A phenylalanine sits in a loop of the target, two places along from a tyrosine, at the site considered here. The target is side tail fibre repeat 2 of Stf from bacteriophage lambda, and the binder is a nanobody. Every structure and binding effect below comes from prediction, not from laboratory measurement.

Target sequence: MSATYEPIATTTASGSANSITFSSISSAYTDLVLIANGQVATAANMYLQFGNGSIDTGSNYSDTRLIAEGVGSPSSSRASSATYIRLDGYAFWRTSYSAMNIIQIQNYSNTTTNKTALIRSGNGSGGVDAIVGLWRSTSAINTIKFGTIGGANISSGSTFTLYGIKAE

Starting nanobody: EVQLVESGGGLVQPGGSLRLSCAASGRSVSRLSTGWFRQAPGQEREFVALIFGDTGETDYSDSAKGRFTISRDNAKNTVYLQMNSLKPEDTGVYFCAALEDDGLQFQYWGQGTQVTVSS

Predicted structure:
Amino acid sequence: MSATYEPIATTTASGSANSITFSSISSAYTDLVLIANGQVATAANMYLQFGNGSIDTGSNYSDTRLIAEGVGSPSSSRASSATYIRLDGYAFWRTSYSAMNIIQIQNYSNTTTNKTALIRSGNGSGGVDAIVGLWRSTSAINTIKFGTIGGANISSGSTFTLYGIKAE
Amino acid sequence: EVQLVESGGGLVQPGGSLRLSCAASGRSVSRLSTGWFRQAPGQEREFVALIFGDTGETDYSDSAKGRFTISRDNAKNTVYLQMNSLKPEDTGVYFCAALEDDGLQFQYWGQGTQVTVSS
Repeated sequence: MSATYEPIATTTASGSANSITFSSISSAYTDLVLIANGQVATAANMYLQFGNGSIDTGSNYSDTRLIAEGVGSPSSSRASSATYIRLDGYAFWRTSYSAMNIIQIQNYSNTTTNKTALIRSGNGSGGVDAIVGLWRSTSAINTIKFGTIGGANISSGSTFTLYGIKAE
Repeated sequence: EVQLVESGGGLVQPGGSLRLSCAASGRSVSRLSTGWFRQAPGQEREFVALIFGDTGETDYSDSAKGRFTISRDNAKNTVYLQMNSLKPEDTGVYFCAALEDDGLQFQYWGQGTQVTVSS
């Protein structure tokens, strides 16, 4: 019996795509954790989308963001009826420093409730953000897309690792 | 309708300076992430600089870093690119582009302004 993270898949960016997708994600786990670390060809905020068989590109997402840069007051914002979950504010991905996103999705394969993601993001220039995302669908998640707002390529060598967690 | 109009391009000698302007209408520049992109003949359009609408944070391509500065003036609804220490490699058409707060792609593009760096 394990309460530890089990690796599902790792994707390393080639430098020629503006997104990565994990498909056919097993329903064997209770929860997922996606850890992203890397850079982009053009500074960008990053996005997250979910799907079952295909990515939901409809206006079925919301997010609430608390963002800070280490000086002054933090700020908050939200999006409703968006086509994606926004993953950062001050902790955007950059051309010269690595950024990181930790994305936790509880009960991702359930078919009775909408899906909530807890997100923590940071970058080397001092950004630190906490975000809650919502996908308004009772479909199980078996597909996850992570990409750049604005369409910049994700830099070669950036990594995306998906883990599964079993609750007992 | 959001419209972007670039100006300030021209012919300049190597080592010289130019300031490009991108005048926006139809939306506040504080509600737009605004970038400069450039394209030389026969080349793909490339990123130069970006200012995020909501945070005011900036970033630059490696080739622009240290030489170019993006800034904005909310009262004039205008984004600027100050280009210093210009090189022949900086020659191209410079486009202003904008991304809405809730957008996924740069949706609005200006017509472009020519920058030529030669002696």

Numbering is sequential along each chain rather than by an antibody scheme. All mutations are in the binder, and each mutant is compared with the baseline, the best design so far.

Problem: What does L50→E do to the strength of the complex?

Solution: It is predicted to weaken it greatly. L50, in CDR2, rests against target A43, whereas the mutant has no reliable binding pose. A carboxylate beside alanine's methyl group probably gives up water without gaining a partner. L50 stays.

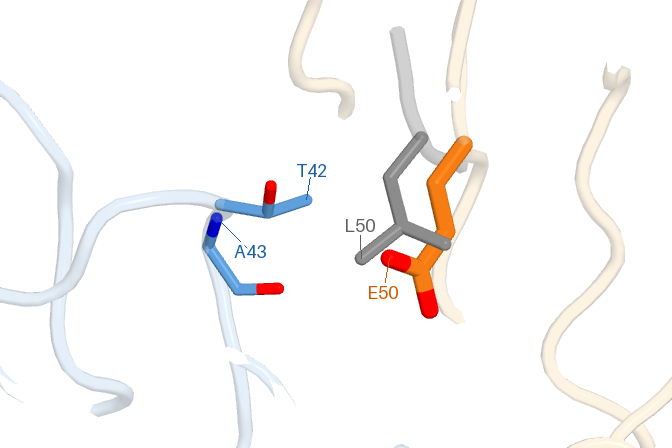
L50→E near target T42 and A43, with the old side chain gray, the new one orange and target residues blue. Only one of the repeated predictions is pictured each time, with dashes for its possible hydrogen bonds; the text follows the consensus of the predictions, so the two can differ.

Problem: Do S33→D and D54→E damage the interface?

Solution: No, predicted binding improves. In CDR2, D54 forms a salt bridge with target R86. The longer E54 instead pairs with target R65, lies against I67 and hydrogen-bonds to S77. In CDR1, position 33 goes from no steady contact to grazing target R86. Binder T55 also gains contact with target G89, and binder D101 a backbone hydrogen bond to target Y84. Glutamate's reach may help, though neither mutation is tested alone. Both enter the baseline.

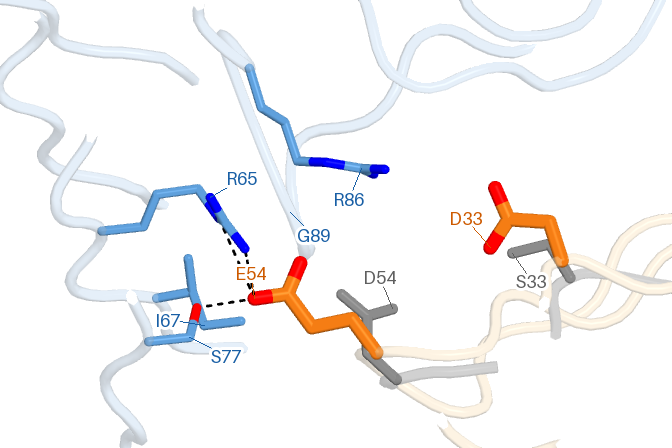
D54→E and S33→D with target R65, I67, S77, R86 and G89.

Problem: What would you expect from L104→Y?

Solution: Expect weaker binding. L104, in CDR3, nestles against target Y47, Y84 and I149, and its backbone bonds to those of target G150 and G151. Tyrosine adds a hydrogen bond to Y47 but loses I149 and the G151 bond, suggesting that the ring fits less well. L104 stays.

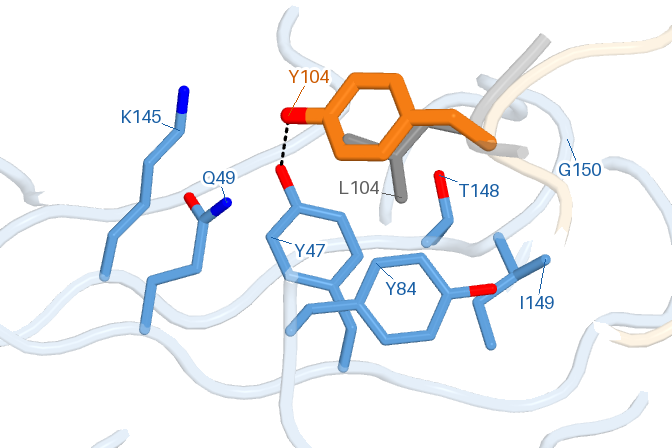
L104→Y among target Y47, Q49, Y84, I149 and G150.

Problem: How do L50→Y and L99→Y affect the strength of the complex?

Solution: The prediction is much weaker binding, with no dependable pose. L50 meets target A43, and L99 in CDR3 meets target I149. Either ring could crowd these nonpolar contacts. Both leucines stay.

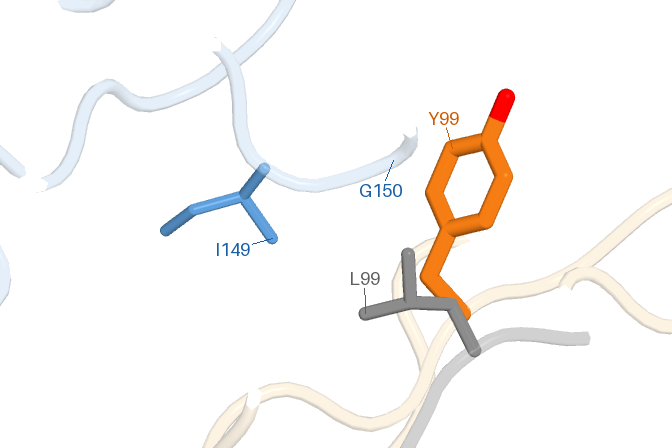
L99→Y beside target I149 and G150.

Problem: Do L50→I and D59→E harm the interface?

Solution: No, predicted binding holds about level. In CDR2, E59 keeps aspartate's contact with target A43 and salt bridge with target R94, while position 50 loses A43. Binder D33 gains a salt bridge with target R86, but binder F52 loses target N45. These shifts may cancel. The baseline is unchanged.

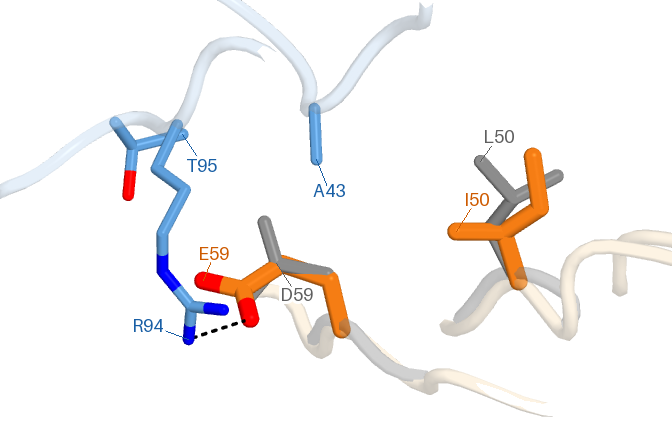
D59→E and L50→I with target A43, R94 and T95.

Problem: What should happen if Q105→E is applied?

Solution: Expect stronger binding. Q105, in CDR3, only brushes target N18, G150 and G151, and E105 brushes G150 alone. These contacts do not explain the gain. E105 joins the baseline.

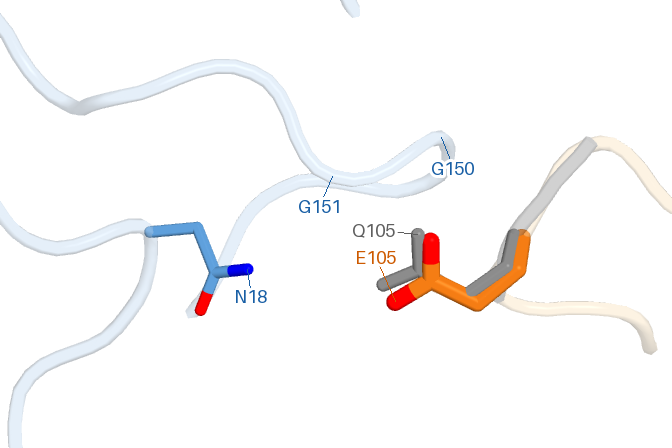
Q105→E near target N18, G150 and G151.

Problem: What do S28→T and D59→G do to the complex?

Solution: They strengthen it in the prediction. Position 28, in CDR1, has no steady contact either way. In the baseline, D59 touches target A43 and hydrogen-bonds to its backbone, while glycine hardly reaches it. Removing a charge from a nonpolar spot might help, but the contacts offer no clear reason. Both mutations are carried forward.

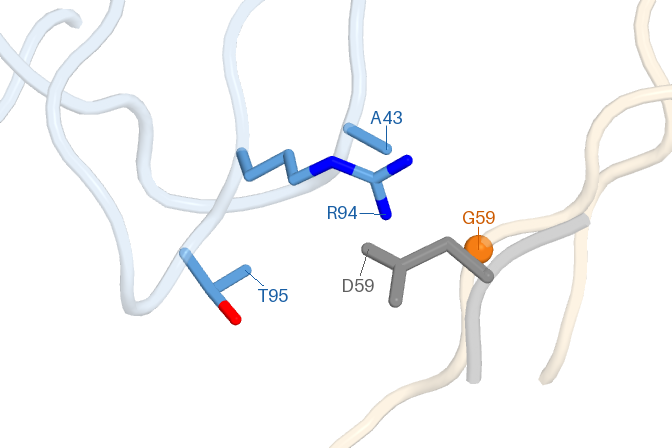
D59→G with target A43, R94 and T95.

Problem: Is the interface damaged by F52→I and D101→S?

Solution: Yes, predicted binding suffers badly, and no convincing pose remains. The ring of F52, in CDR2, spans target A43, A44, N45 and F92, a surface isoleucine is probably too small to cover. D101, in CDR3, has a backbone hydrogen bond to target Y84, and its replacement may also contribute. Neither mutation is kept.

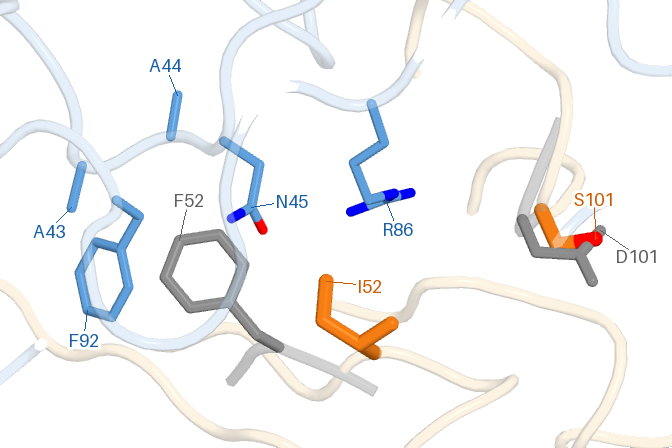
F52→I and D101→S with target A43, A44, N45, R86 and F92.

Problem: What would you expect from L50→I, E57→A and D101→E?

Solution: Expect tighter binding. E57, in CDR2, pairs with target R94 but also lies near the like charge of target E69. Alanine sheds both interactions and still touches target Y90 and F92. I50 settles against target A43, which L50 now only grazes, while position 101 loses its bond to target Y84.

Binder F47 gains target A43 and T95, and binder T55 gains a backbone hydrogen bond to target Y90. Binder E54 and D102 lose packing against target I67 and T83, respectively. Less repulsion and a closer CDR2 fit may explain the gain, but no single mutation can be credited. All three enter the baseline.

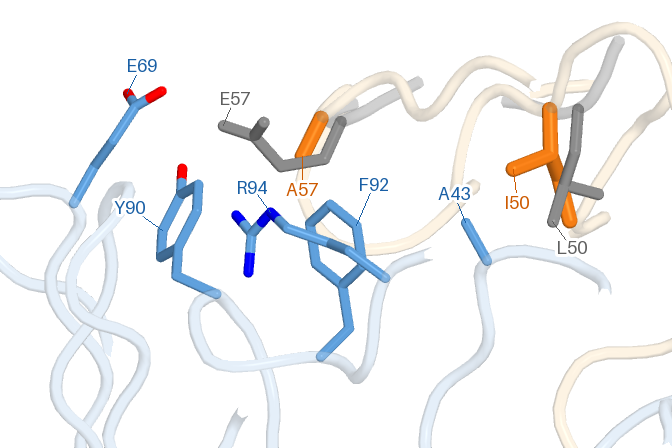
E57→A and L50→I with target A43, E69, Y90, F92 and R94.

Problem: What effect do D102→Y and F106→Q have on the complex?

Solution: They are predicted to weaken it sharply, leaving the pose uncertain. In CDR3, D102 just skims target T83 and Y84, while F106 lies against target G150. Glycine exposes backbone that suits a flat ring, so losing F106 is a plausible cause, as is added bulk at 102. The baseline stands.

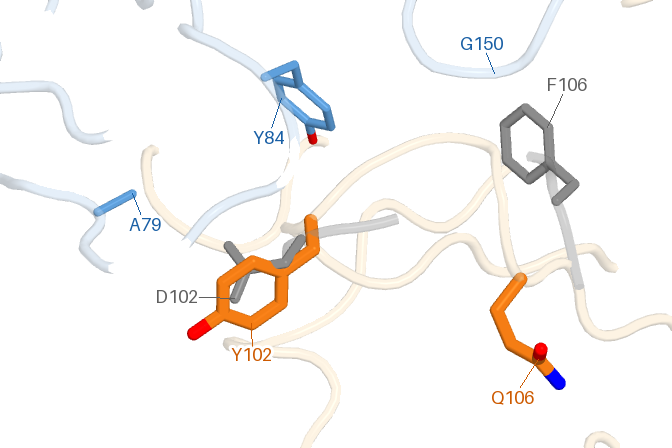
D102→Y and F106→Q, overlaid on the baseline's pose, with target A79, Y84 and G150.

Problem: Do I50→L, A57→S and E100→D hurt the interface?

Solution: Yes, predicted binding suffers. L50 still meets target A43, and position 100, in CDR3, has no steady contact either way. S57 keeps target F92 but loses Y90, perhaps because a hydroxyl suits this aromatic patch less than a methyl does. The recent gains at binder F47 and T55 vanish, although binder E101 picks up a backbone bond to target Y84. None of the mutations is kept.

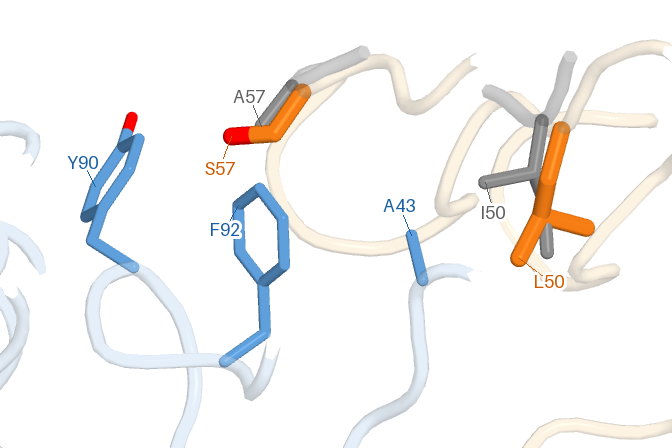
A57→S and I50→L with target A43, Y90 and F92.

Problem: What should happen with I50→W, T58→L and G103→V?

Solution: Expect far weaker binding, with no trustworthy pose. In the baseline, I50 meets target A43, T58 in CDR2 grazes target F92, and G103 in CDR3 makes a backbone hydrogen bond to target Y84. Tryptophan may be too bulky, and valine may restrict the backbone, but the effects cannot be separated. The baseline stands.

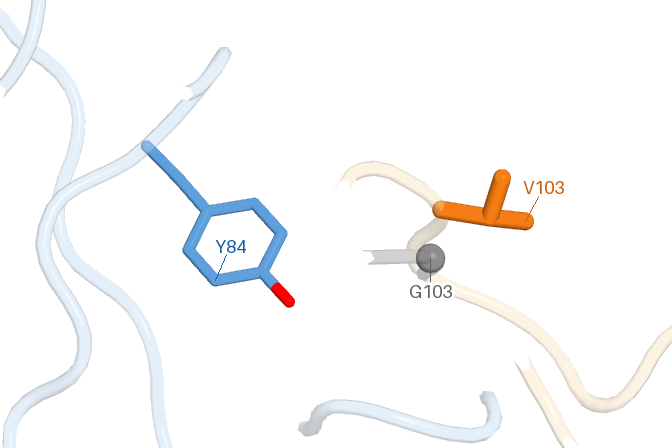
G103→V beside target Y84.

Problem: What do F52→W and L104→N do to the strength of the complex?

Solution: Predicted strength falls steeply, and no reliable pose emerges. Tryptophan may overfill the space F52 occupies by target A43 and F92. Asparagine puts a polar amide where L104 touches target Y47, Y84 and I149. Either could be responsible, and both are discarded.

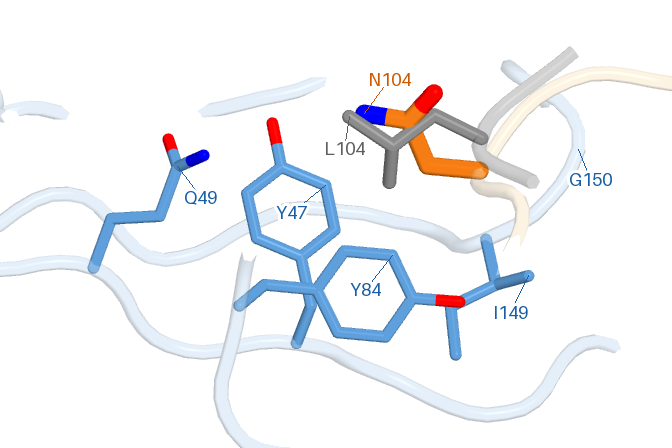
L104→N among target Y47, Q49, Y84, I149 and G150.

Problem: Do F52→I and T55→N damage the interface?

Solution: Yes, heavily, according to the prediction. I52 retains target F92 but loses A43, A44 and N45. In CDR2, N55 still touches target Y90 and gains I67, but loses G89 and the backbone bond to Y90. The shrunken contact at 52 supports a need for phenylalanine, though that mutation is never isolated. F52 and T55 stay.

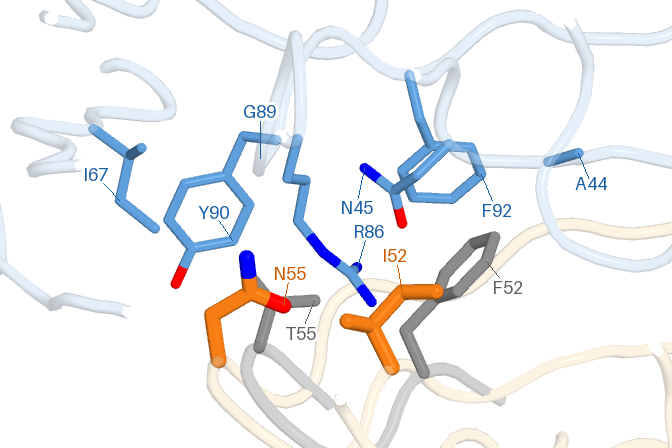
F52→I and T55→N with target A44, N45, I67, G89, Y90 and F92.

Problem: What would you expect from L99→P, D102→A and L104→I?

Solution: Expect much weaker binding. P99 loses target I149. I104 keeps target Y47 and Y84 and gains Q49, but loses I149 and the backbone bond to G150. A102, unlike the lightly touching aspartate, packs against target A82 and makes a backbone bond to T83. Other contacts shift both ways, including binder F47 and D62 losing target T95. Releasing the I149–G150 loop probably outweighs the gains. The baseline stands.

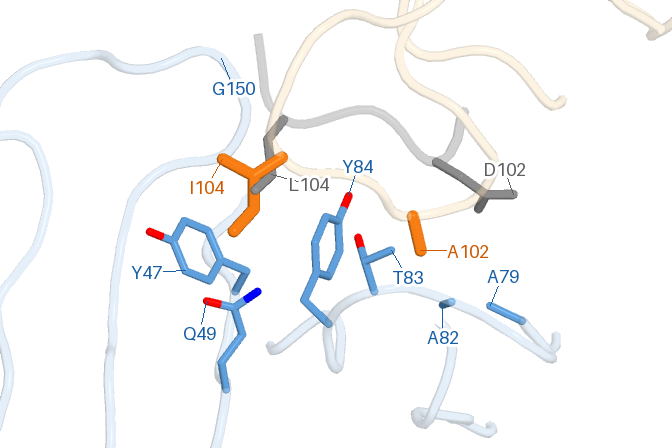
L104→I and D102→A with target Y47, Q49, A82, T83, Y84 and G150.

The best design carries S28→T, S33→D, L50→I, D54→E, E57→A, D59→G, D101→E and Q105→E. It has a confidently modelled interface and is predicted to bind far better than the starting nanobody.

Final nanobody: EVQLVESGGGLVQPGGSLRLSCAASGRTVSRLDTGWFRQAPGQEREFVAIIFGETGATGYSDSAKGRFTISRDNAKNTVYLQMNSLKPEDTGVYFCAALEEDGLEFQYWGQGTQVTVSS

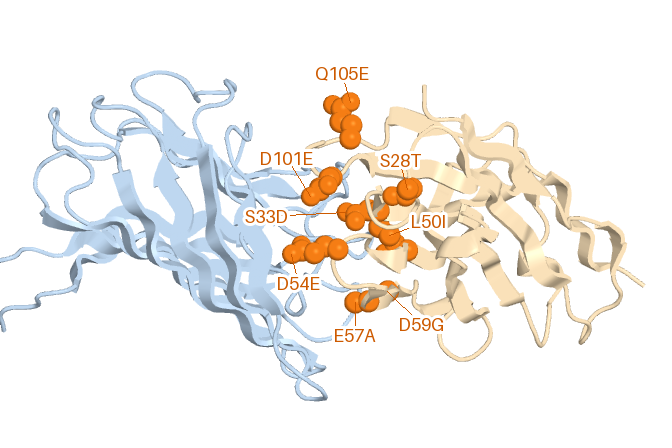
The final complex, with the target pale blue, the binder pale orange and side chains that differ from the start as orange spheres.

For this target, the predictions favor close nonpolar packing on two patches. On the first, target A43, Y90 and F92 suit a CDR2 with a medium aliphatic residue at 50, phenylalanine at 52, threonine at 55 and alanine at 57. Beside it, binder E54 pairs with target R65, and framework residues F47, Y60 and D62 hold target T95. On the second, target Y47, Y84, I149 and G150 suit a CDR3 with leucines at 99 and 104, glycine at 103 and phenylalanine at 106, secured by backbone hydrogen bonds.

The single mutations argue against glutamate at 50 and tyrosine at 104, and in favor of glutamate at 105. Less directly, the combined mutants argue against rings at 50, resizing F52, and replacing the CDR3 residues that hold target I149 and G150.